# Editing a nanobody against 6-carboxy-5,6,7,8-tetrahydropterin synthase

The starting design is a 121-residue nanobody that sits across a helical patch and an adjoining loop of bacterial 6-carboxy-5,6,7,8-tetrahydropterin synthase. All structures and binding changes here are computed, with no measurement to confirm them.

Target: MYRIAKEFAFSASHNLTDLPEGHPCKRVHGHNYVVTLELASEELDDTGFIVDVKELNALRDWIDDTLDHRHLNEVFDHPNVTTEWLCKVIFDWCKARWCQTSAVKIQETPKIWAEYRP

Starting binder: QVQLVESGGGLVQPGGSLRLSCAASGFTFSKYSMYWVRQPPGKGLEWVSGILAKDDFAIYADSVEGRFTIIRDNDKKMVYLQMTSLKTEDTAVYYCAKGSRDKYGRGRKYEGQGTQVTVSS

Numbering is sequential along each chain, with no antibody scheme applied. Binder Phe57 and Ile59 cover a largely hydrophobic surface that includes target Trp62, Phe76, Trp85, Val89 and Trp93. Binder Tyr35 and Trp47 meet the target from Val75 to His78, where a helix runs into the loop.

## The aromatic patch and its edge

The first mutant is F57I. Binder Phe57 rests against target Trp62, Val89, Asp92 and Trp93. Once F57I is in the sequence, affinity is expected to be far lower than for the starting design, our initial baseline. The mutant cannot be placed reliably, so there are no new contacts to inspect. Isoleucine is hydrophobic too, but probably cannot replace a broad, flat ring.

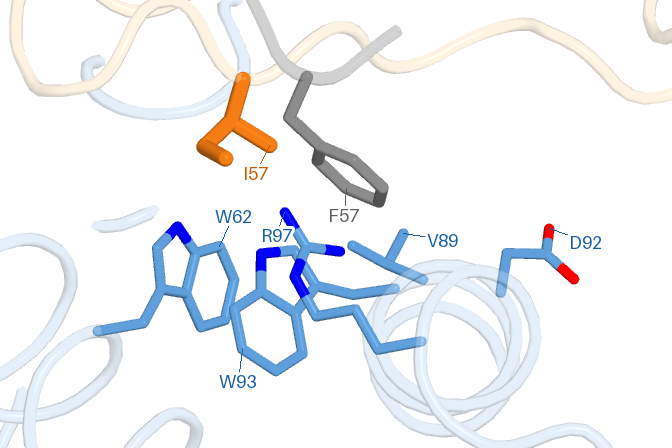
F57I beside target Trp62, Val89, Asp92, Trp93 and Arg97, with the old side chain gray, the new one orange and target residues blue. Here and below, any dashes link polar atoms that lie close in one sampled model; a bond that most other predictions lack is treated as absent in the text.

L52W enlarges a binder leucine that touches target Phe76. With this edit, predicted affinity falls sharply. No dependable binding arrangement emerges, perhaps because the indole is too bulky for the space.

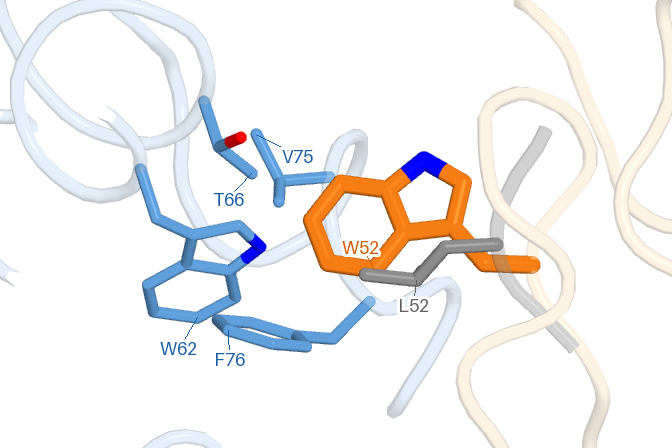
L52W with target Trp62, Thr66, Val75 and Phe76.

S33F replaces a binder serine that only grazes target Val75. After S33F, the binder is predicted to hold on much more loosely than the baseline does. Its placement becomes uncertain, and a plausible cause is that the ring crowds the target backbone.

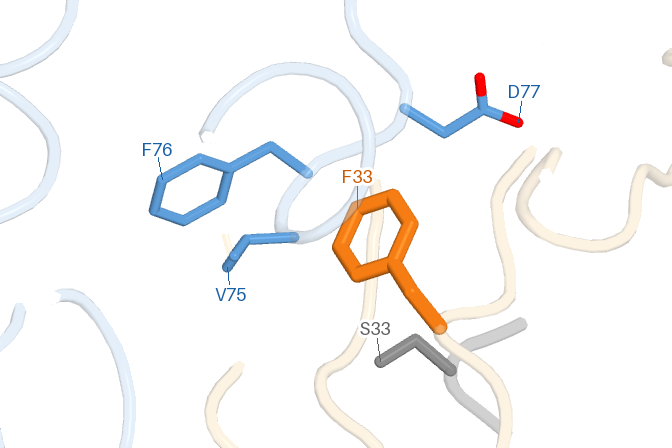
S33F with target Val75, Phe76 and Asp77.

The next mutant combines K31E, S33N and K103R. Binder Lys31 has no stable contact, Ser33 grazes target Val75, and Lys103 lies against target His71, hydrogen bonding to it through its own backbone. Predicted affinity goes up, and all three edits enter the baseline.

Asn33 now hydrogen bonds to the target's Val75 backbone, and binder Arg101 gains a salt bridge to target Glu74. Arg103 lets go of the target, while binder Tyr35 loses its Val75 bond and Phe76 packing. The amide's longer reach may explain the gain, but this mutant cannot separate the three edits.

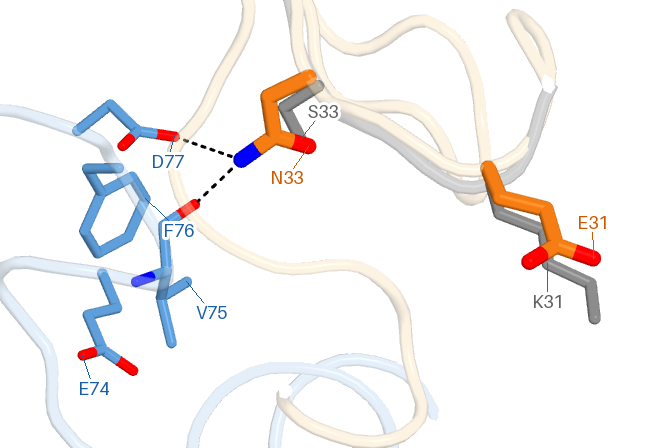
S33N and K31E with target Glu74, Val75, Phe76 and Asp77.

K54Y, D55P and F57K come together. Binder Lys54 touches target Asp65, Asp55 hydrogen bonds to target Trp62, and Phe57 covers the aromatic patch. Binding is predicted to deteriorate badly, and no trustworthy complex results. Proline removes a hydrogen bonding side chain and lysine puts charge on a greasy surface, though any of the three could be responsible.

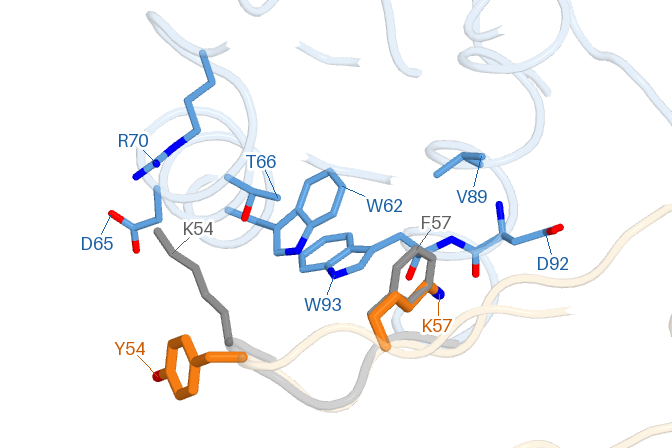
F57K and K54Y laid onto the earlier design's pose, with target residues including Trp62, Asp65, Val89 and Trp93.

## Around the Asp77 loop and nearby helices

N33A removes the binder amide that bonds to the backbone of target Val75. Once it is in, modelled affinity is far lower. The binder has no well-defined position, which suggests that this hydrogen bond helps seat it.

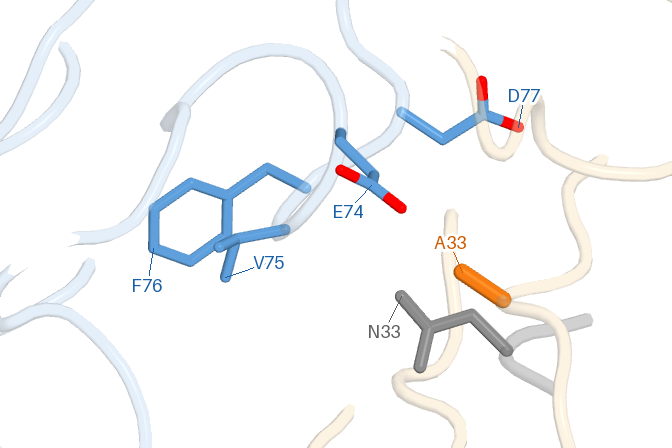
N33A with target Glu74, Val75, Phe76 and Asp77.

K109R changes a binder lysine with no lasting target contact. With K109R, computed affinity rises, and the edit joins the baseline. Arg109 lies against target Asp77 and forms a salt bridge with it. Binder Tyr35 recovers its Val75 bond and Phe76 packing, and binder Trp47 gains a bond to the Phe76 backbone, although Arg101 loses its packing against target Glu74. The charge is unchanged, so arginine's reach and broad guanidinium group probably make the difference.

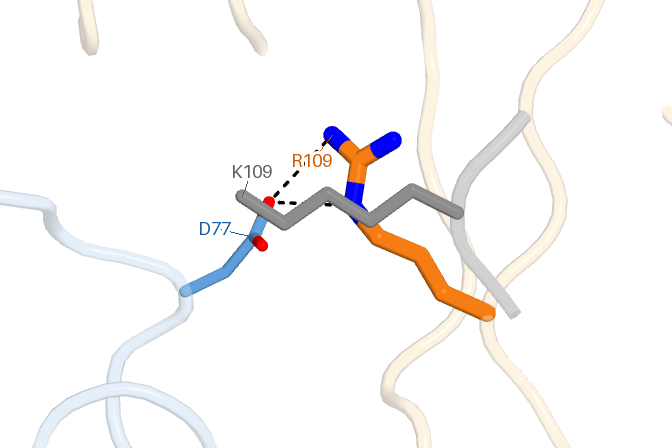
K109R with target Asp77.

L52T shortens binder Leu52, which in this baseline leans on target Trp62. After L52T, the modelled grip is much looser, with no reliable docking geometry. Given the tryptophan result, this site seems to need a medium-sized hydrophobe.

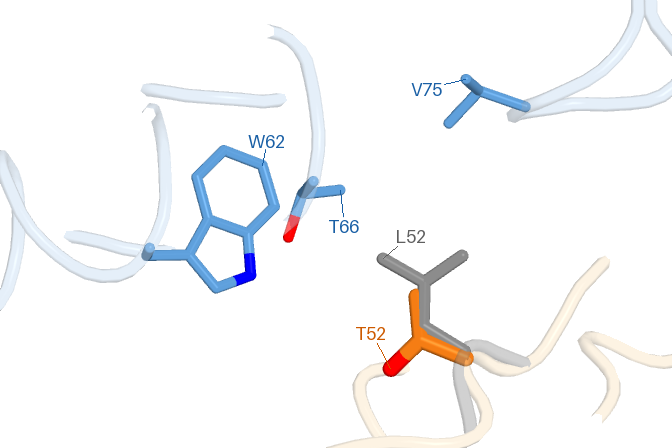
L52T laid onto the earlier design's pose, with target Trp62, Thr66 and Val75.

Another mutant carries Y35V, D55E and R109K. Binder Tyr35 bonds to the target backbone at Glu74 and Val75 and touches Phe76 and Asp77. Binder Asp55 bonds to target Trp62 and Trp93 and pairs with Arg97, while binder Arg109 pairs with Asp77. Predicted affinity goes down steeply.

Val35 touches only Asp77, Glu55 loses the Trp62 bond, and Lys109 disengages. Binder Trp47 also loses its Phe76 bond and its packing against target Trp85. New contacts elsewhere, including binder Asn33 to Asp77, apparently do not compensate. No single edit can be blamed, although R109K undoes an earlier gain.

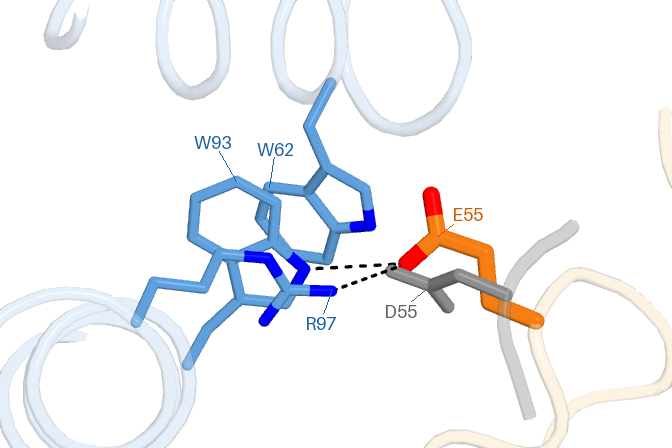
D55E with target Trp62, Trp93 and Arg97.

Y35Q changes only that tyrosine, which spans target Glu74 to Asp77. For this mutant, binding is predicted to deteriorate. Gln35 bonds to the Asp77 backbone, but the binder shifts. Its Asn33 and Ser100 gain bonds to Asp77, while Trp47 loses its bonds to the target backbone and its Trp85 contact. Unseating Trp47 may be the real cost.

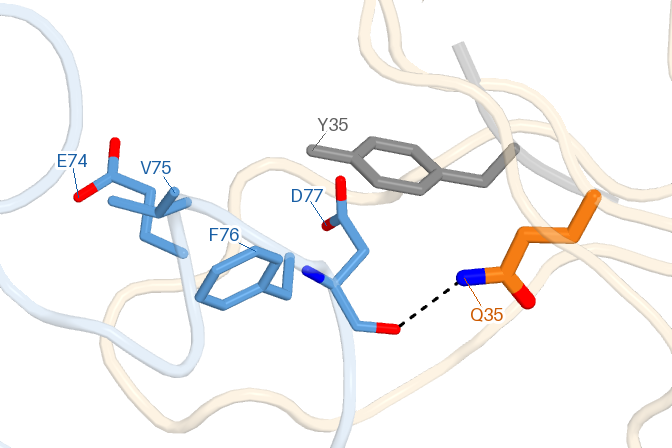
Y35Q with target Glu74, Val75, Phe76 and Asp77.

N33A comes up again, now alongside Arg109, with Asn33 still bonded to the target's Val75 backbone beforehand. Once alanine is in, expected affinity is far lower. Ala33 makes no persistent contact, supporting the idea that this position needs a compact polar group.

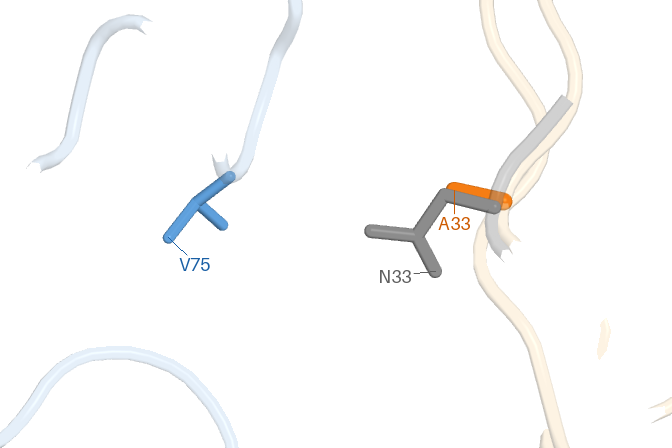
N33A with target Val75.

## The polar rim

R103Q replaces a binder arginine that only brushes target Arg70. With R103Q, predicted affinity stays about where it was, and the baseline keeps arginine. Gln103 finds no steady partner, so this side chain probably contributes little.

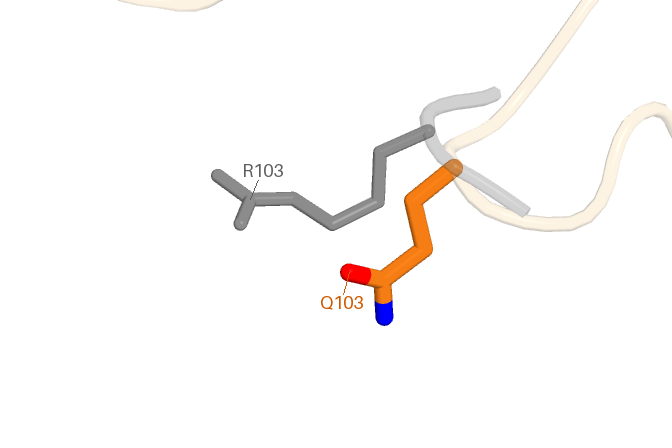
R103Q, with no target residue near enough to draw.

S100R lengthens a binder serine in marginal contact with target Glu74. After S100R, the binder is predicted to hold on about as tightly as the baseline, and the edit is not kept. Arg100 does form a salt bridge with Glu74, so contacts alone do not explain the result. The cost of shedding water may cancel the benefit.

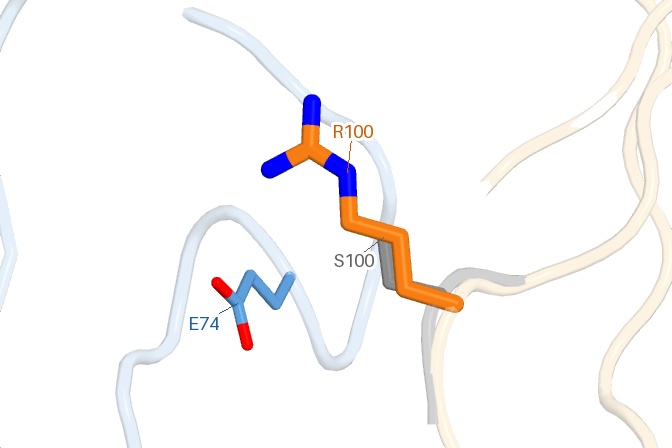
S100R with target Glu74.

K54L, D56G and D102E arrive together. Binder Lys54 touches target Trp62 and forms a salt bridge with Asp65, while binder Asp56 and Asp102 have no regular partners. Predicted affinity goes down.

Leu54 keeps the packing without the salt bridge, Gly56 stays out of contact, and Glu102 skims target Arg70. New contacts appear at the rim, but binder Phe57 loses target Val89 and binder Ile59 loses target Trp85. The missing charge pair or a floppier glycine loop could each contribute.

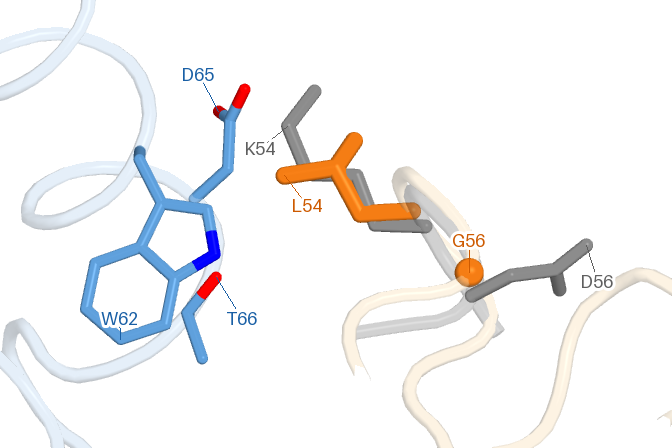
K54L and D56G with target Trp62, Asp65 and Thr66.

## The binder's central side chains

Y35R puts a positive charge in place of the tyrosine lying along target Glu74 to Asp77. Modelled binding deteriorates greatly. Arg35 forms a salt bridge with Asp77, but the binder shifts, Arg109 loses its packing there, and Trp47 loses its Phe76 bond and Trp85 contact. The long side chain probably disrupts its neighbours.

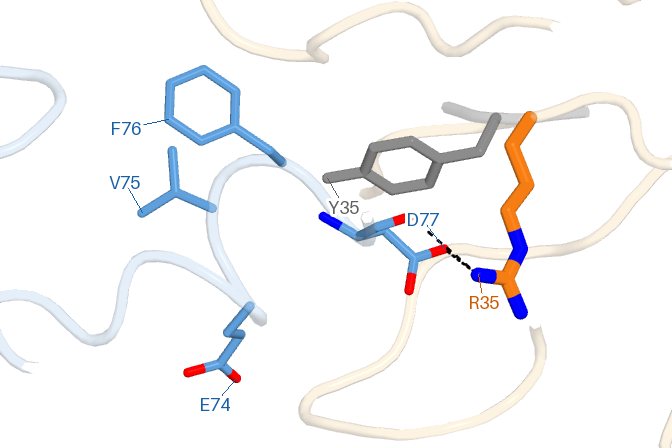
Y35R with target Glu74, Val75, Phe76 and Asp77.

Y35T swaps the same tyrosine, with its backbone bonds and ring packing, for a small polar residue. Once Y35T is in, affinity is predicted to be higher, and this becomes the baseline. Thr35 touches target Asp77 and hydrogen bonds to it. Unlike the valine, glutamine and arginine mutants, this one preserves Trp47's contacts, which suggests that fitting in with the neighbours matters more here than having a ring.

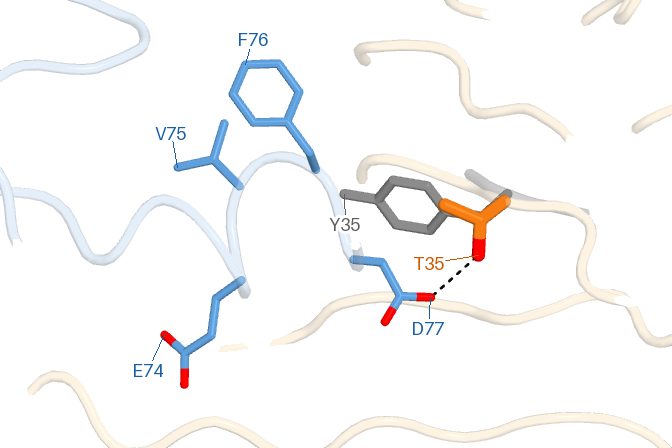
Y35T with target Glu74, Val75, Phe76 and Asp77.

F57K, this time alone, replaces the binder ring resting on target Val89, Asp92 and Trp93. With F57K, computed affinity falls a long way, and no convincing bound position remains. Any attraction to Asp92 seems unable to repay the lost aromatic packing.

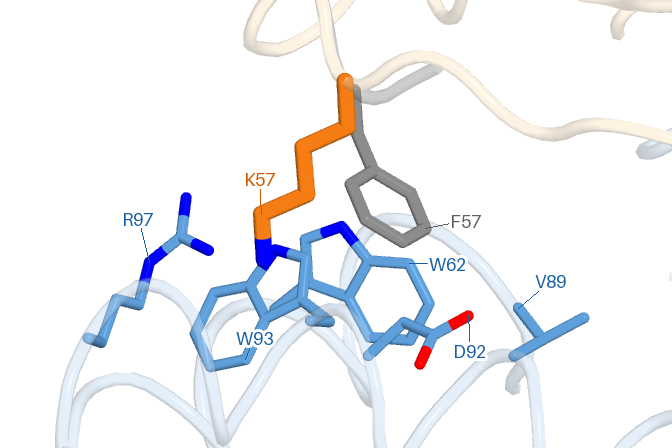
F57K laid onto the earlier design's pose, with target Trp62, Val89, Asp92, Trp93 and Arg97.

## What the target wants

The best design carries K31E, S33N, Y35T, K103R and K109R. It is predicted to bind far better than the start, and its interface is modelled with confidence.

Final binder: QVQLVESGGGLVQPGGSLRLSCAASGFTFSEYNMTWVRQPPGKGLEWVSGILAKDDFAIYADSVEGRFTIIRDNDKKMVYLQMTSLKTEDTAVYYCAKGSRDRYGRGRRYEGQGTQVTVSS

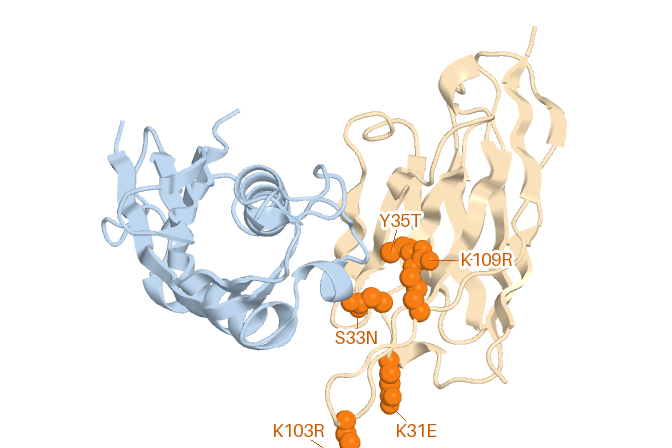
The whole final complex, with the target pale blue, the binder pale orange and side chains that differ from the start as orange spheres.

On the hydrophobic patch, the predictions favor an aromatic ring at binder position 57 and a medium-sized hydrophobe at 52, alongside the untested Ile59. Around it, they favor keeping binder Lys54 paired with target Asp65, and binder Asp55 with target Trp62, Trp93 and Arg97, although these two were only edited in combinations.

Along the loop, they favor binder Asn33 bonding to the target's Val75 backbone, with Thr35 and Arg109 both engaging target Asp77 and binder Trp47 left undisturbed. The edits to avoid are bulky rings at 33 or 52, alanine at 33, threonine at 52, long flexible side chains at 35, and loss of the ring at 57. An extra salt bridge is not enough by itself: predicted binding improves with arginine at 109, is about unchanged with it at 100, and suffers badly with it at 35, where neighbouring contacts are lost.